Engineer: The target is an acyltransferase from Cyanobacteriota: MRYQISCPGLPLAVYREVAAHLRQVTGVKADLLPQTSQQFDYNQSQVGGLWIEYGETADKVERERVKQILSYYQNRYGAWEEDTSDGEPQLT

The starting binder is a nanobody: EVQLVESGGGLVQAGGSLRLFCAASGFTLLNGPRAWLRQAPGKRREWVALINSSGRTKYADSVKDRFTISRDNAKNTVSLQMNSLKPEDTAIYFCARPSLLDGALWGQGTQVTVSS

Co-folded model of the target and the binder:
């Protein structure tokens, strides 16, 4: 399962910082969502976001670490909006 | 505290149909994606169907074109229409709300048994 997250108004530099922290967690892949590649959405003005995917080596400890990272930024910048992408779902 | 509750499971003959329902207990509308998973005896839990917040759906190849996930935001429910059922569809079916931040919410599961 590949998650998509965004925070309205979050600067690109902060998205890059978040992605860098997430990639340091074992078994976690993350990168920026292209701002223009989502243009098939019927409404609109998406500013960007992140995708996050857990690999086979991302166990409970690694997933908890991801939650801690995301919670830090949520507390500082506002709530994350979560959804899923078209990527293959990964069951847990 | 919100709980997910599945219903609609039972025994059905091969080739038959069954509709599963998933309701959120309590008063809070659950936003975001919803999923159905299943676990057959002796197998790992597997993904079956996903519906995201905009209504976009995705299915496992094994159920594609036979199962349909839908959501009713007014009733805070998600359903799974299962057609052309096969004995290999026999499993406990779980409703879930995936989340990175809160951990996934899971139901207790509902048994579906497809006899030949």
């Amino acid at each position: 399962m590949r998650y998509q997250i965004s925070c309205p108004g979050l600067p690109l530099a902060v998205y890059r910082e978040v992605a860098a922290h997430l990639r340091q967690v074992t078994g976690v892949k993350a990168d920026l969502l292209p701002q223009t590649s989502q243009q098939f959405d019927y409404n609109q003005s998406q500013v960007g976001g992140l995708w996050i995917e857990y690999g086979e080596t991302a166990d409970k400890v690694e997933r908890e670490r991801v939650k801690q990272i995301l919670s830090y930024y949520q507390n500082r910048y506002g709530a994350w909006e979560e959804d899923t992408s078209d990527g293959e779902p990964q069951l847990t | 505290e919100v709980q997910l509750v599945e219903s609609g499971g039972g025994l059905v003959q091969a080739g038959g149909s069954l509709r599963l329902f998933c309701a959120a207990s309590g008063f809070t509308l659950l936003n975001g994606p919803r999923a159905w998973l299943r676990q057959a005896p002796g197998k790992r839990r597997e993904w079956v169907a996903l519906i995201n917040s905009s209504g976009r759906t995705k299915y496992a190849d094994s159920v594609k074109d036979r199962f349909t996930i839908s959501r009713d935001n007014a009733k805070n429910t998600v359903s799974l229409q299962m057609n052309s059922l096969k004995p290999e569809d026999t499993a406990i079916y779980f409703c879930a709300r995936p989340s990175l931040l809160d951990g996934a919410l899971w139901g207790q599961g509902t048994q579906v048994t497809v006899s030949s």

Analyst: All structures and binding outcomes here are computed predictions, not measurements.

Engineer: The first mutant has lysine in place of Asn52 and phenylalanine in place of Lys58, both in the binder's CDR2. What happens?

Analyst: Asn52 rests against the target's Asp83, while Lys58 only grazes its Asp86, Gly87 and Pro89. The mutant is predicted to bind worse, so the starting design remains the incumbent. No reliable pose emerges to show which edit is responsible.

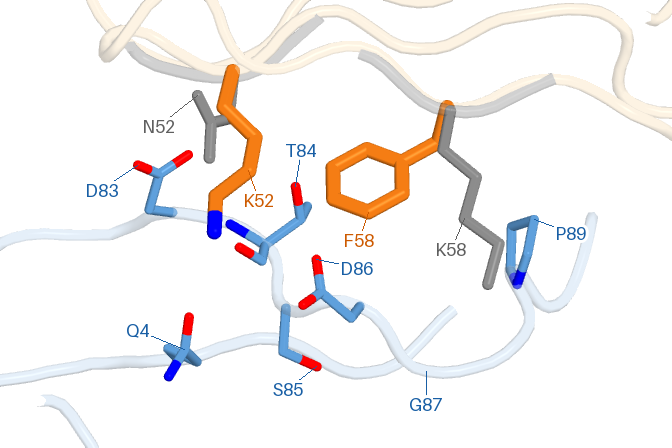
Lysine in place of Asn52 and phenylalanine in place of Lys58, overlaid on the earlier pose near target Asp83 and Asp86, with old side chains gray, new ones orange and target residues blue. In every panel, a dashed line is a polar contact in that particular model; the description keeps to bonds found in a majority of the models.

Engineer: What about CDR3, with glycine in place of Pro98 and phenylalanine in place of Leu101?

Analyst: Pro98 touches the target's Met1, and Leu101 lies against its Leu70 and Trp80. This is a predicted loss, with no dependable placement of the binder. Glycine may loosen the loop, or the aromatic ring may fit poorly.

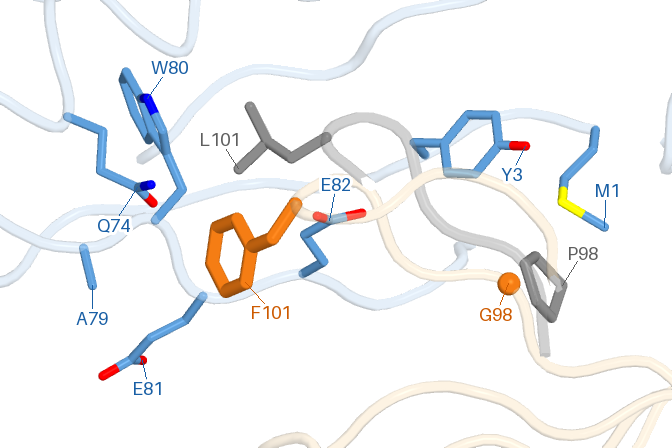
Glycine in place of Pro98 and phenylalanine in place of Leu101, overlaid on the earlier pose near target Met1 and Trp80.

Engineer: And lysine in place of Pro98, again with phenylalanine in place of Leu101?

Analyst: The same contacts with target Met1, Leu70 and Trp80 are at stake. The pair is predicted to destabilize the complex, and its pose is uncertain. Phenylalanine is the shared suspect, though both mutants also remove the proline.

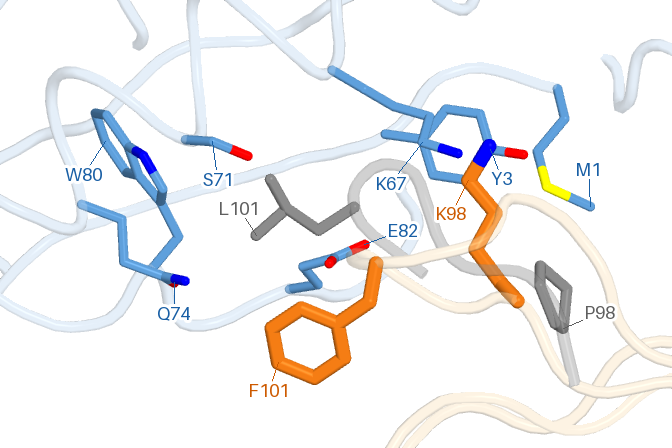
Lysine in place of Pro98 and phenylalanine in place of Leu101, overlaid on the earlier pose near target Met1, Tyr3 and Trp80.

Engineer: Next come tyrosine in place of Pro33, histidine in place of Asn52 and methionine in place of Leu100. How do they fare?

Analyst: Pro33, in CDR1, meets target Asp83 and Thr84, and Asn52 shares that aspartate. In CDR3, Leu100 sits among target Tyr3, Ile52, Tyr54 and Leu70, with a backbone hydrogen bond to Glu82. The mutant is predicted to bind worse. With every CDR altered and no trustworthy pose, the cause stays open.

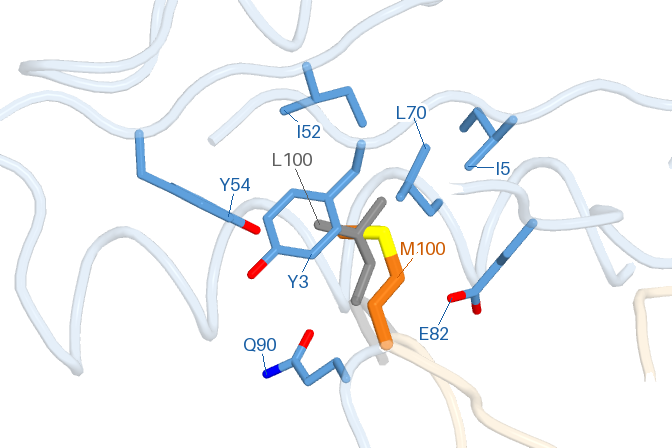
Methionine in place of Leu100, with target Tyr3, Ile52, Tyr54 and Leu70.

Engineer: What of lysine in place of Asn31, valine in place of Ser53 and isoleucine in place of Pro98?

Analyst: Asn31, in CDR1, has no consistent partner. Ser53, in CDR2, hydrogen-bonds to target Asp83 through backbone and side chain, and Pro98 touches target Met1. The result is a predicted gain, and this becomes the incumbent.

Val53 keeps the backbone bond and rests against Asp83, while binder Ser54 adds its own backbone bond to that residue. Ile98 reaches target Tyr3 and Pro89, and Lys31 makes no lasting contact. Nonpolar packing and a better grip on Asp83 may both contribute.

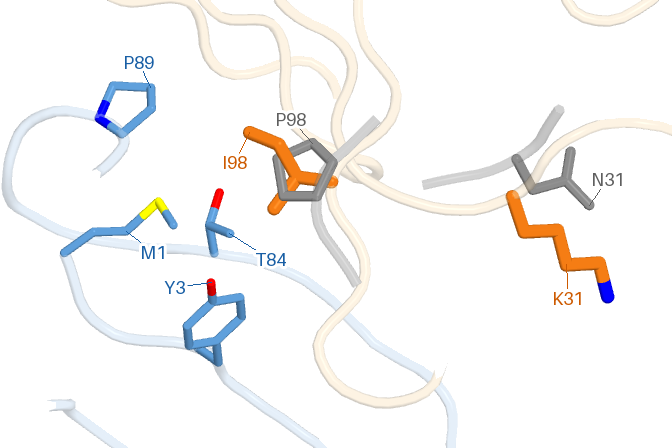
Isoleucine in place of Pro98 and lysine in place of Asn31, with target Met1, Tyr3 and Pro89.

Engineer: On that background, what do phenylalanine in place of Lys58 and isoleucine in place of Leu100 do?

Analyst: In the incumbent, Lys58 just brushes target Gly87, and Leu100 contacts target Tyr3, Tyr54, Leu70 and Glu82. The mutant is predicted to bind better, and both edits carry forward.

Phe58 lies against target Asp86 and Gly87. Ile100 retains leucine's contacts and adds target Ile52 and Val66. Isoleucine branches closer to the backbone, which may suit this hydrophobic pocket, although neither edit is tested alone.

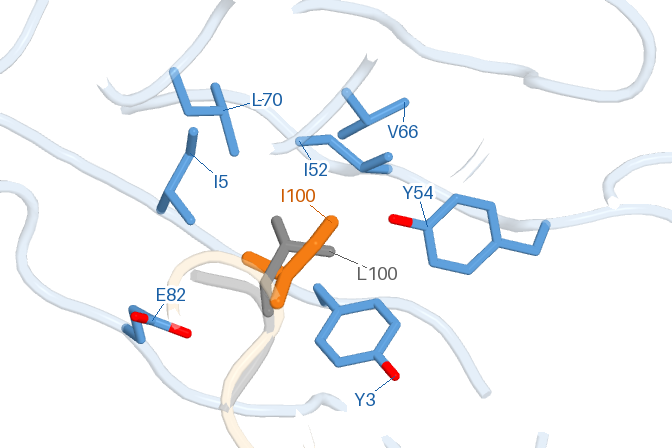
Isoleucine in place of Leu100, with target Tyr3, Ile52, Tyr54, Val66 and Leu70.

Engineer: Suppose CDR3 takes valine in place of Ile100, tyrosine in place of Leu101 and arginine in place of Asp102?

Analyst: Ile100 occupies that pocket, Leu101 touches target Leu70, and Asp102 skims target Lys67. The predicted loss is large, and no pose is convincing. Valine may underfill the pocket, tyrosine may crowd the target's helix, and arginine may be repelled by Lys67.

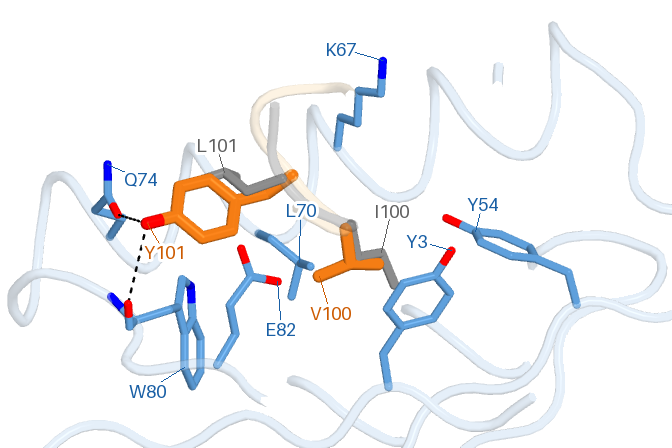
Valine in place of Ile100 and tyrosine in place of Leu101, with target Tyr54, Leu70 and Trp80.

Engineer: How about lysine in place of Asn52 with isoleucine in place of Leu101?

Analyst: Asn52 touches target Asp83 and now hydrogen-bonds to the backbone of Thr84, while Leu101 meets target Leu70. These edits are predicted to destabilize the complex.

Ile101 contacts target Leu70, Trp80 and Glu82. Lys52 stays against Asp83 but lacks the Thr84 bond. Binder Ser54 also loses its backbone bond to Asp83, and binder Trp106 leaves target Leu91. A long lysine plausibly disturbs the close hydrogen bonding of CDR2.

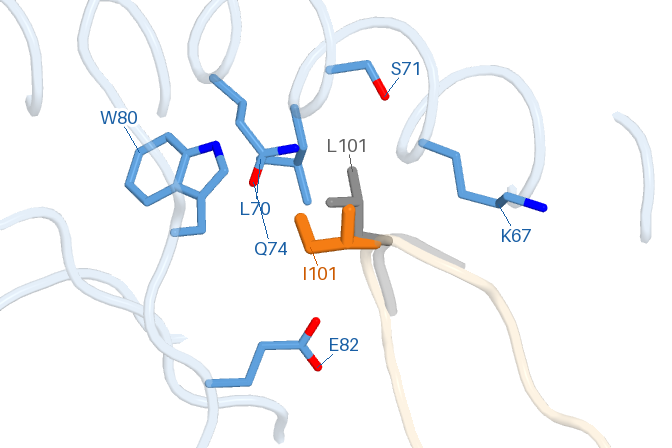
Isoleucine in place of Leu101, with target Leu70, Trp80 and Glu82.

Engineer: What follows from serine in place of Pro33 and histidine in place of Ile100?

Analyst: Pro33 lies against target Asp83 and Thr84, and Ile100 is in the hydrophobic pocket. This mutant is predicted to bind far worse. Its contacts cannot be assigned reliably, but a polar ring may suit the pocket badly, and serine gives up proline's rigidity.

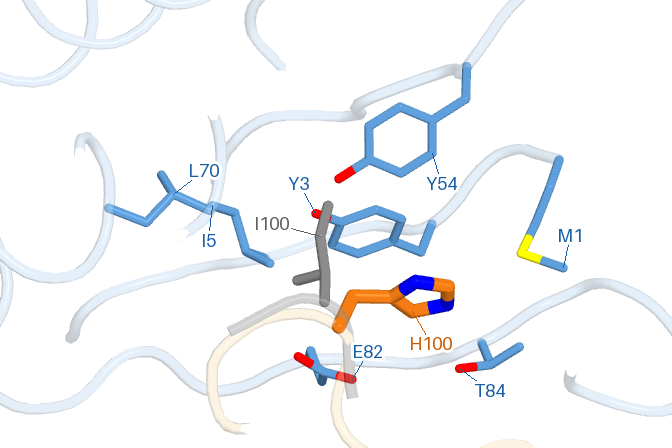
Histidine in place of Ile100, with target Tyr3, Tyr54 and Leu70.

Engineer: And isoleucine in place of Leu101, this time with aspartate in place of Ala104?

Analyst: Leu101 touches target Leu70, while Ala104, also in CDR3, has no regular contact. The pair is predicted to stabilize the complex, giving a new incumbent.

Ile101 again adds target Trp80 and Glu82. Asp104 finds no steady partner, and binder Ile98 loses target Pro89. Isoleucine's broader packing may help, which would point to Lys52 in the earlier pairing, though an effect of Asp104 cannot be excluded.

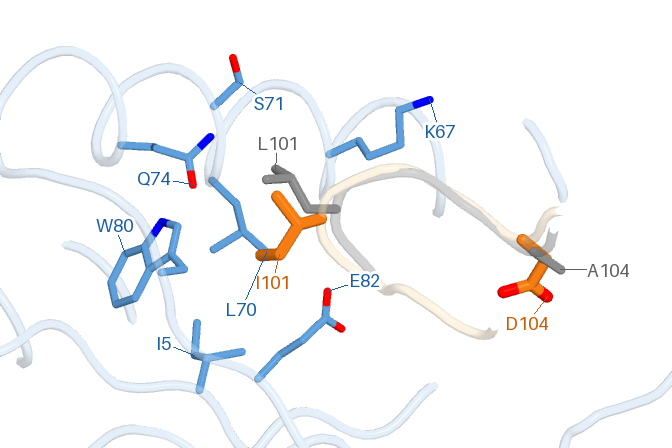
Isoleucine in place of Leu101 and aspartate in place of Ala104, with target Leu70, Trp80 and Glu82.

Engineer: What happens with leucine in place of Pro33 and threonine in place of Asn52?

Analyst: Both existing residues engage target Asp83 and Thr84, with Asn52 bonding to the latter's backbone. A large predicted loss follows.

Leu33 touches only Thr84, and Thr52 bonds to Asp83 instead. Binder Val53 loses its hold on Asp83, and binder Phe58 parts from target Gly87. The new hydrogen bond apparently cannot make up for the disruption around it.

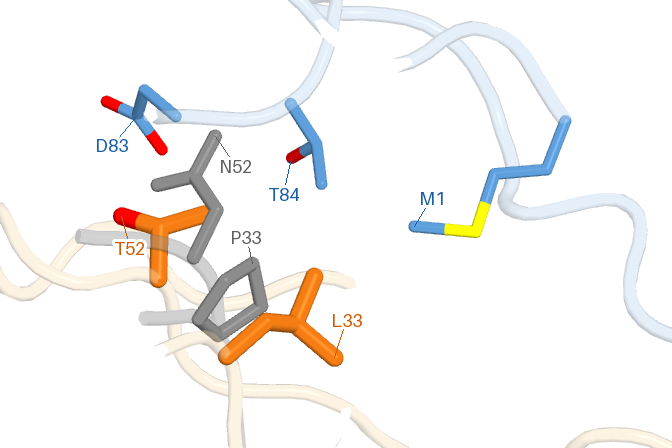
Threonine in place of Asn52 and leucine in place of Pro33, with target Asp83 and Thr84.

Engineer: What about glycine in place of Ser54 alongside histidine in place of Ile100?

Analyst: Ser54 bonds to target Asp83 through backbone and side chain, and Ile100 fills the pocket. Binding is predicted to be far worse.

Gly54 keeps only the backbone bond. His100 retains target Tyr3 and Glu82 but trades target Ile52, Tyr54, Val66 and Leu70 for Gln90 and Thr92. Binder Ile98 loses Tyr3, although Asp104 gains a bond to Thr92. Vacating the pocket probably hurts, and losing the serine hydroxyl may too.

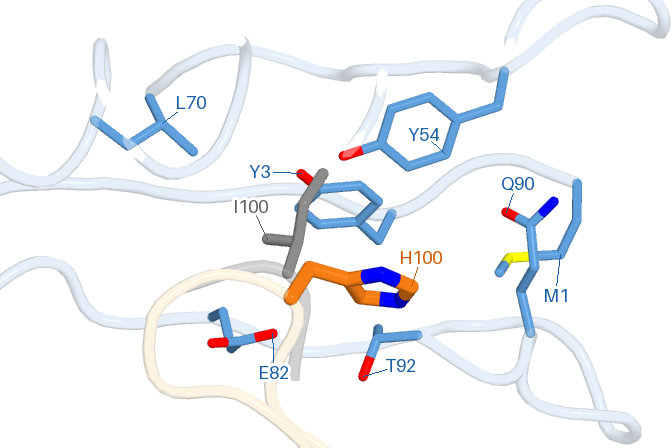
Histidine in place of Ile100, with target Tyr3, Glu82, Gln90 and Thr92.

Engineer: How do histidine in place of Phe58 and tryptophan in place of Ile101 fare?

Analyst: Phe58 rests on target Asp86 and Gly87, and Ile101 on target Leu70, Trp80 and Glu82. They bring a predicted loss.

Trp101 adds target Lys67 and Ser71, and His58 bonds to target Asp83, but the binder shifts. Its Pro33 trades target Thr84 for Glu82, its Leu37 trades Leu91 for Pro89, and its Asn52 stops packing against Asp83. The bulky indole may gain local contacts at the expense of the overall fit.

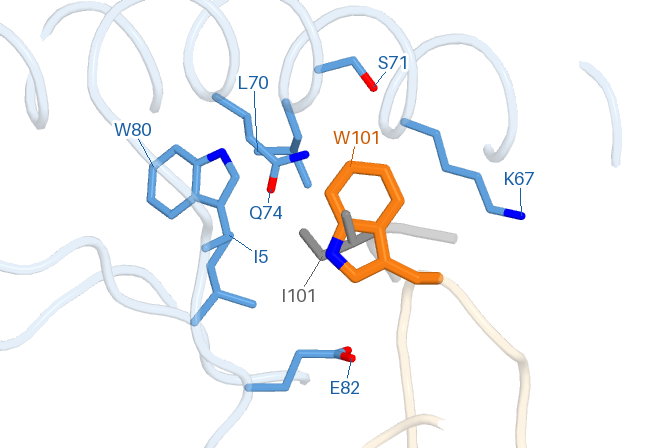
Tryptophan in place of Ile101, with target Lys67, Leu70, Ser71 and Trp80.

Engineer: And tyrosine in place of Phe58 with leucine in place of Ile101?

Analyst: Again, Phe58 starts against target Asp86 and Gly87, and Ile101 against target Leu70, Trp80 and Glu82. The mutant is predicted to bind worse.

Tyr58 keeps only Gly87, while Leu101 retains all of isoleucine's partners. Binder Pro33 moves from target Thr84 to Glu82, and binder Asp104 gains target Tyr3. These mixed changes do not clearly explain the result.

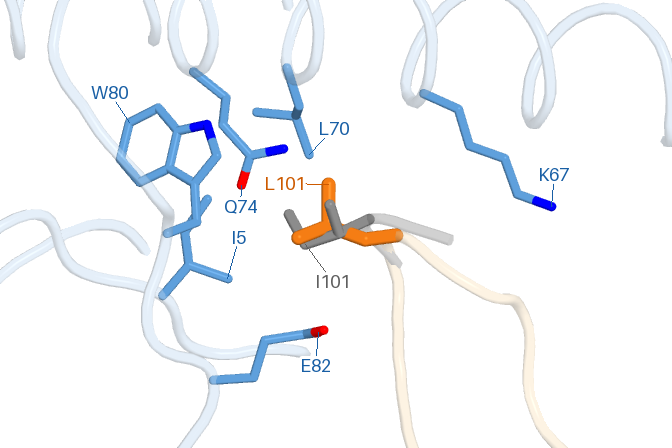
Leucine in place of Ile101, with target Leu70, Trp80 and Glu82.

Engineer: What about serine in place of Phe58 and serine in place of Asp102?

Analyst: Phe58 covers target Asp86 and Gly87, and Asp102 hardly reaches target Lys67. This is a predicted gain, and both edits join the incumbent.

Ser58 touches Gly87 and hydrogen-bonds to its backbone, while Ser102 still only grazes Lys67. Binder Ala96, Ile98 and Asp104 pick up target Leu91, Pro89 and Thr92, respectively. A small polar side chain at 58 may let the target's terminal loop settle closer, though removing the charge at 102 could also matter.

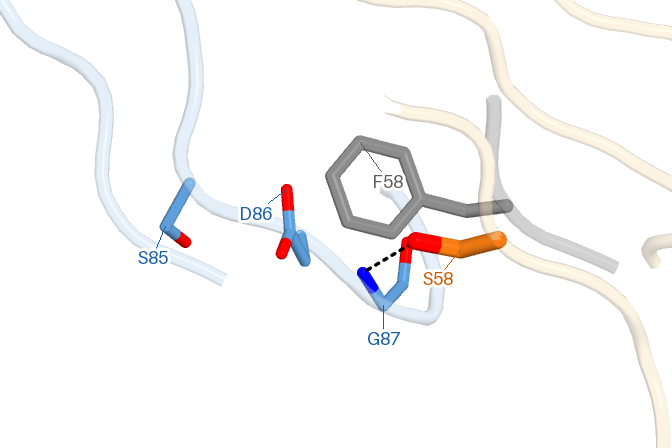
Serine in place of Phe58, with target Ser85, Asp86 and Gly87.

Engineer: What comes of lysine in place of Asn52 and valine in place of Ile100?

Analyst: Asn52 engages target Asp83 and Thr84, and Ile100 reaches target Val66 within the pocket. The pair is predicted to destabilize the complex greatly.

Lys52 keeps those partners, touches target Ser85 and forms a salt bridge with Asp86. However, binder Ser54 loses its side-chain bond to Asp83, and binder Ser58 loses target Gly87. Val100, a carbon shorter, misses Val66. Poorer pocket filling and disturbed CDR2 bonds probably outweigh the salt bridge.

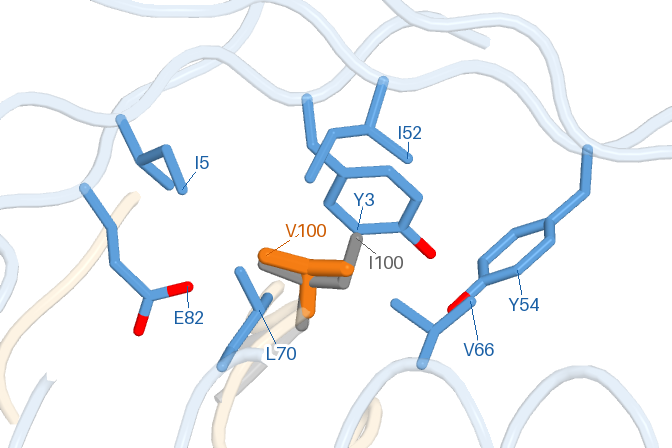
Valine in place of Ile100, with target Ile52, Tyr54, Val66 and Leu70.

Engineer: Which design is best overall?

Analyst: The incumbent carrying Lys31, Val53, Ser58, Ile98, Ile100, Ile101, Ser102 and Asp104. It is predicted to bind far better than the start, with a confidently modelled interface.

Its sequence is: EVQLVESGGGLVQAGGSLRLFCAASGFTLLKGPRAWLRQAPGKRREWVALINVSGRTSYADSVKDRFTISRDNAKNTVSLQMNSLKPEDTAIYFCARISIISGDLWGQGTQVTVSS

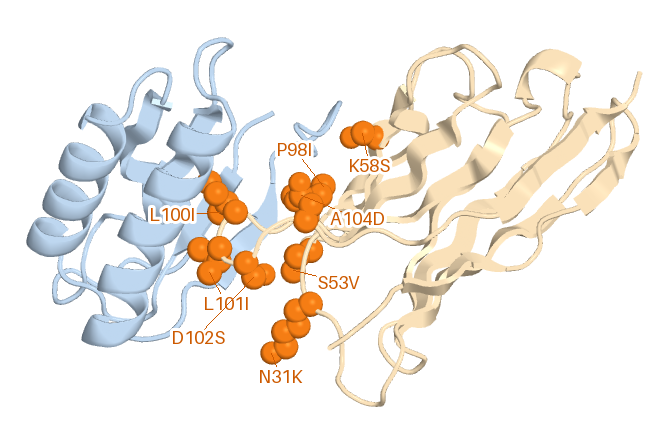
The final complex, with the target pale blue, the binder pale orange and side chains that differ from the start as orange spheres.

Engineer: What does this target want from a binder?

Analyst: The predictions favor branched aliphatic side chains in CDR3. Ile100 fills the pocket of target Tyr3, Ile52, Tyr54, Val66 and Leu70. Ile101 covers target Leu70 and Trp80, and Ile98 spans target Tyr3, Pro89 and Leu91. Binder Ser99 and the backbone of Ile100 hydrogen-bond to target Glu82.

Along target Asp83 to Gly87, they favor compact residues and close hydrogen bonds, supplied by binder Pro33, Asn52, Val53, Ser54 and Ser58. The target's tail is held by binder Leu37, Trp47, Ala96, Asp104 and Trp106.

They disfavor histidine or valine at binder position 100, aromatic rings at 101, and replacing Pro33 or Asn52, even with a lysine beside this acidic stretch. Because the edits always come in combination, each single-position preference remains an inference.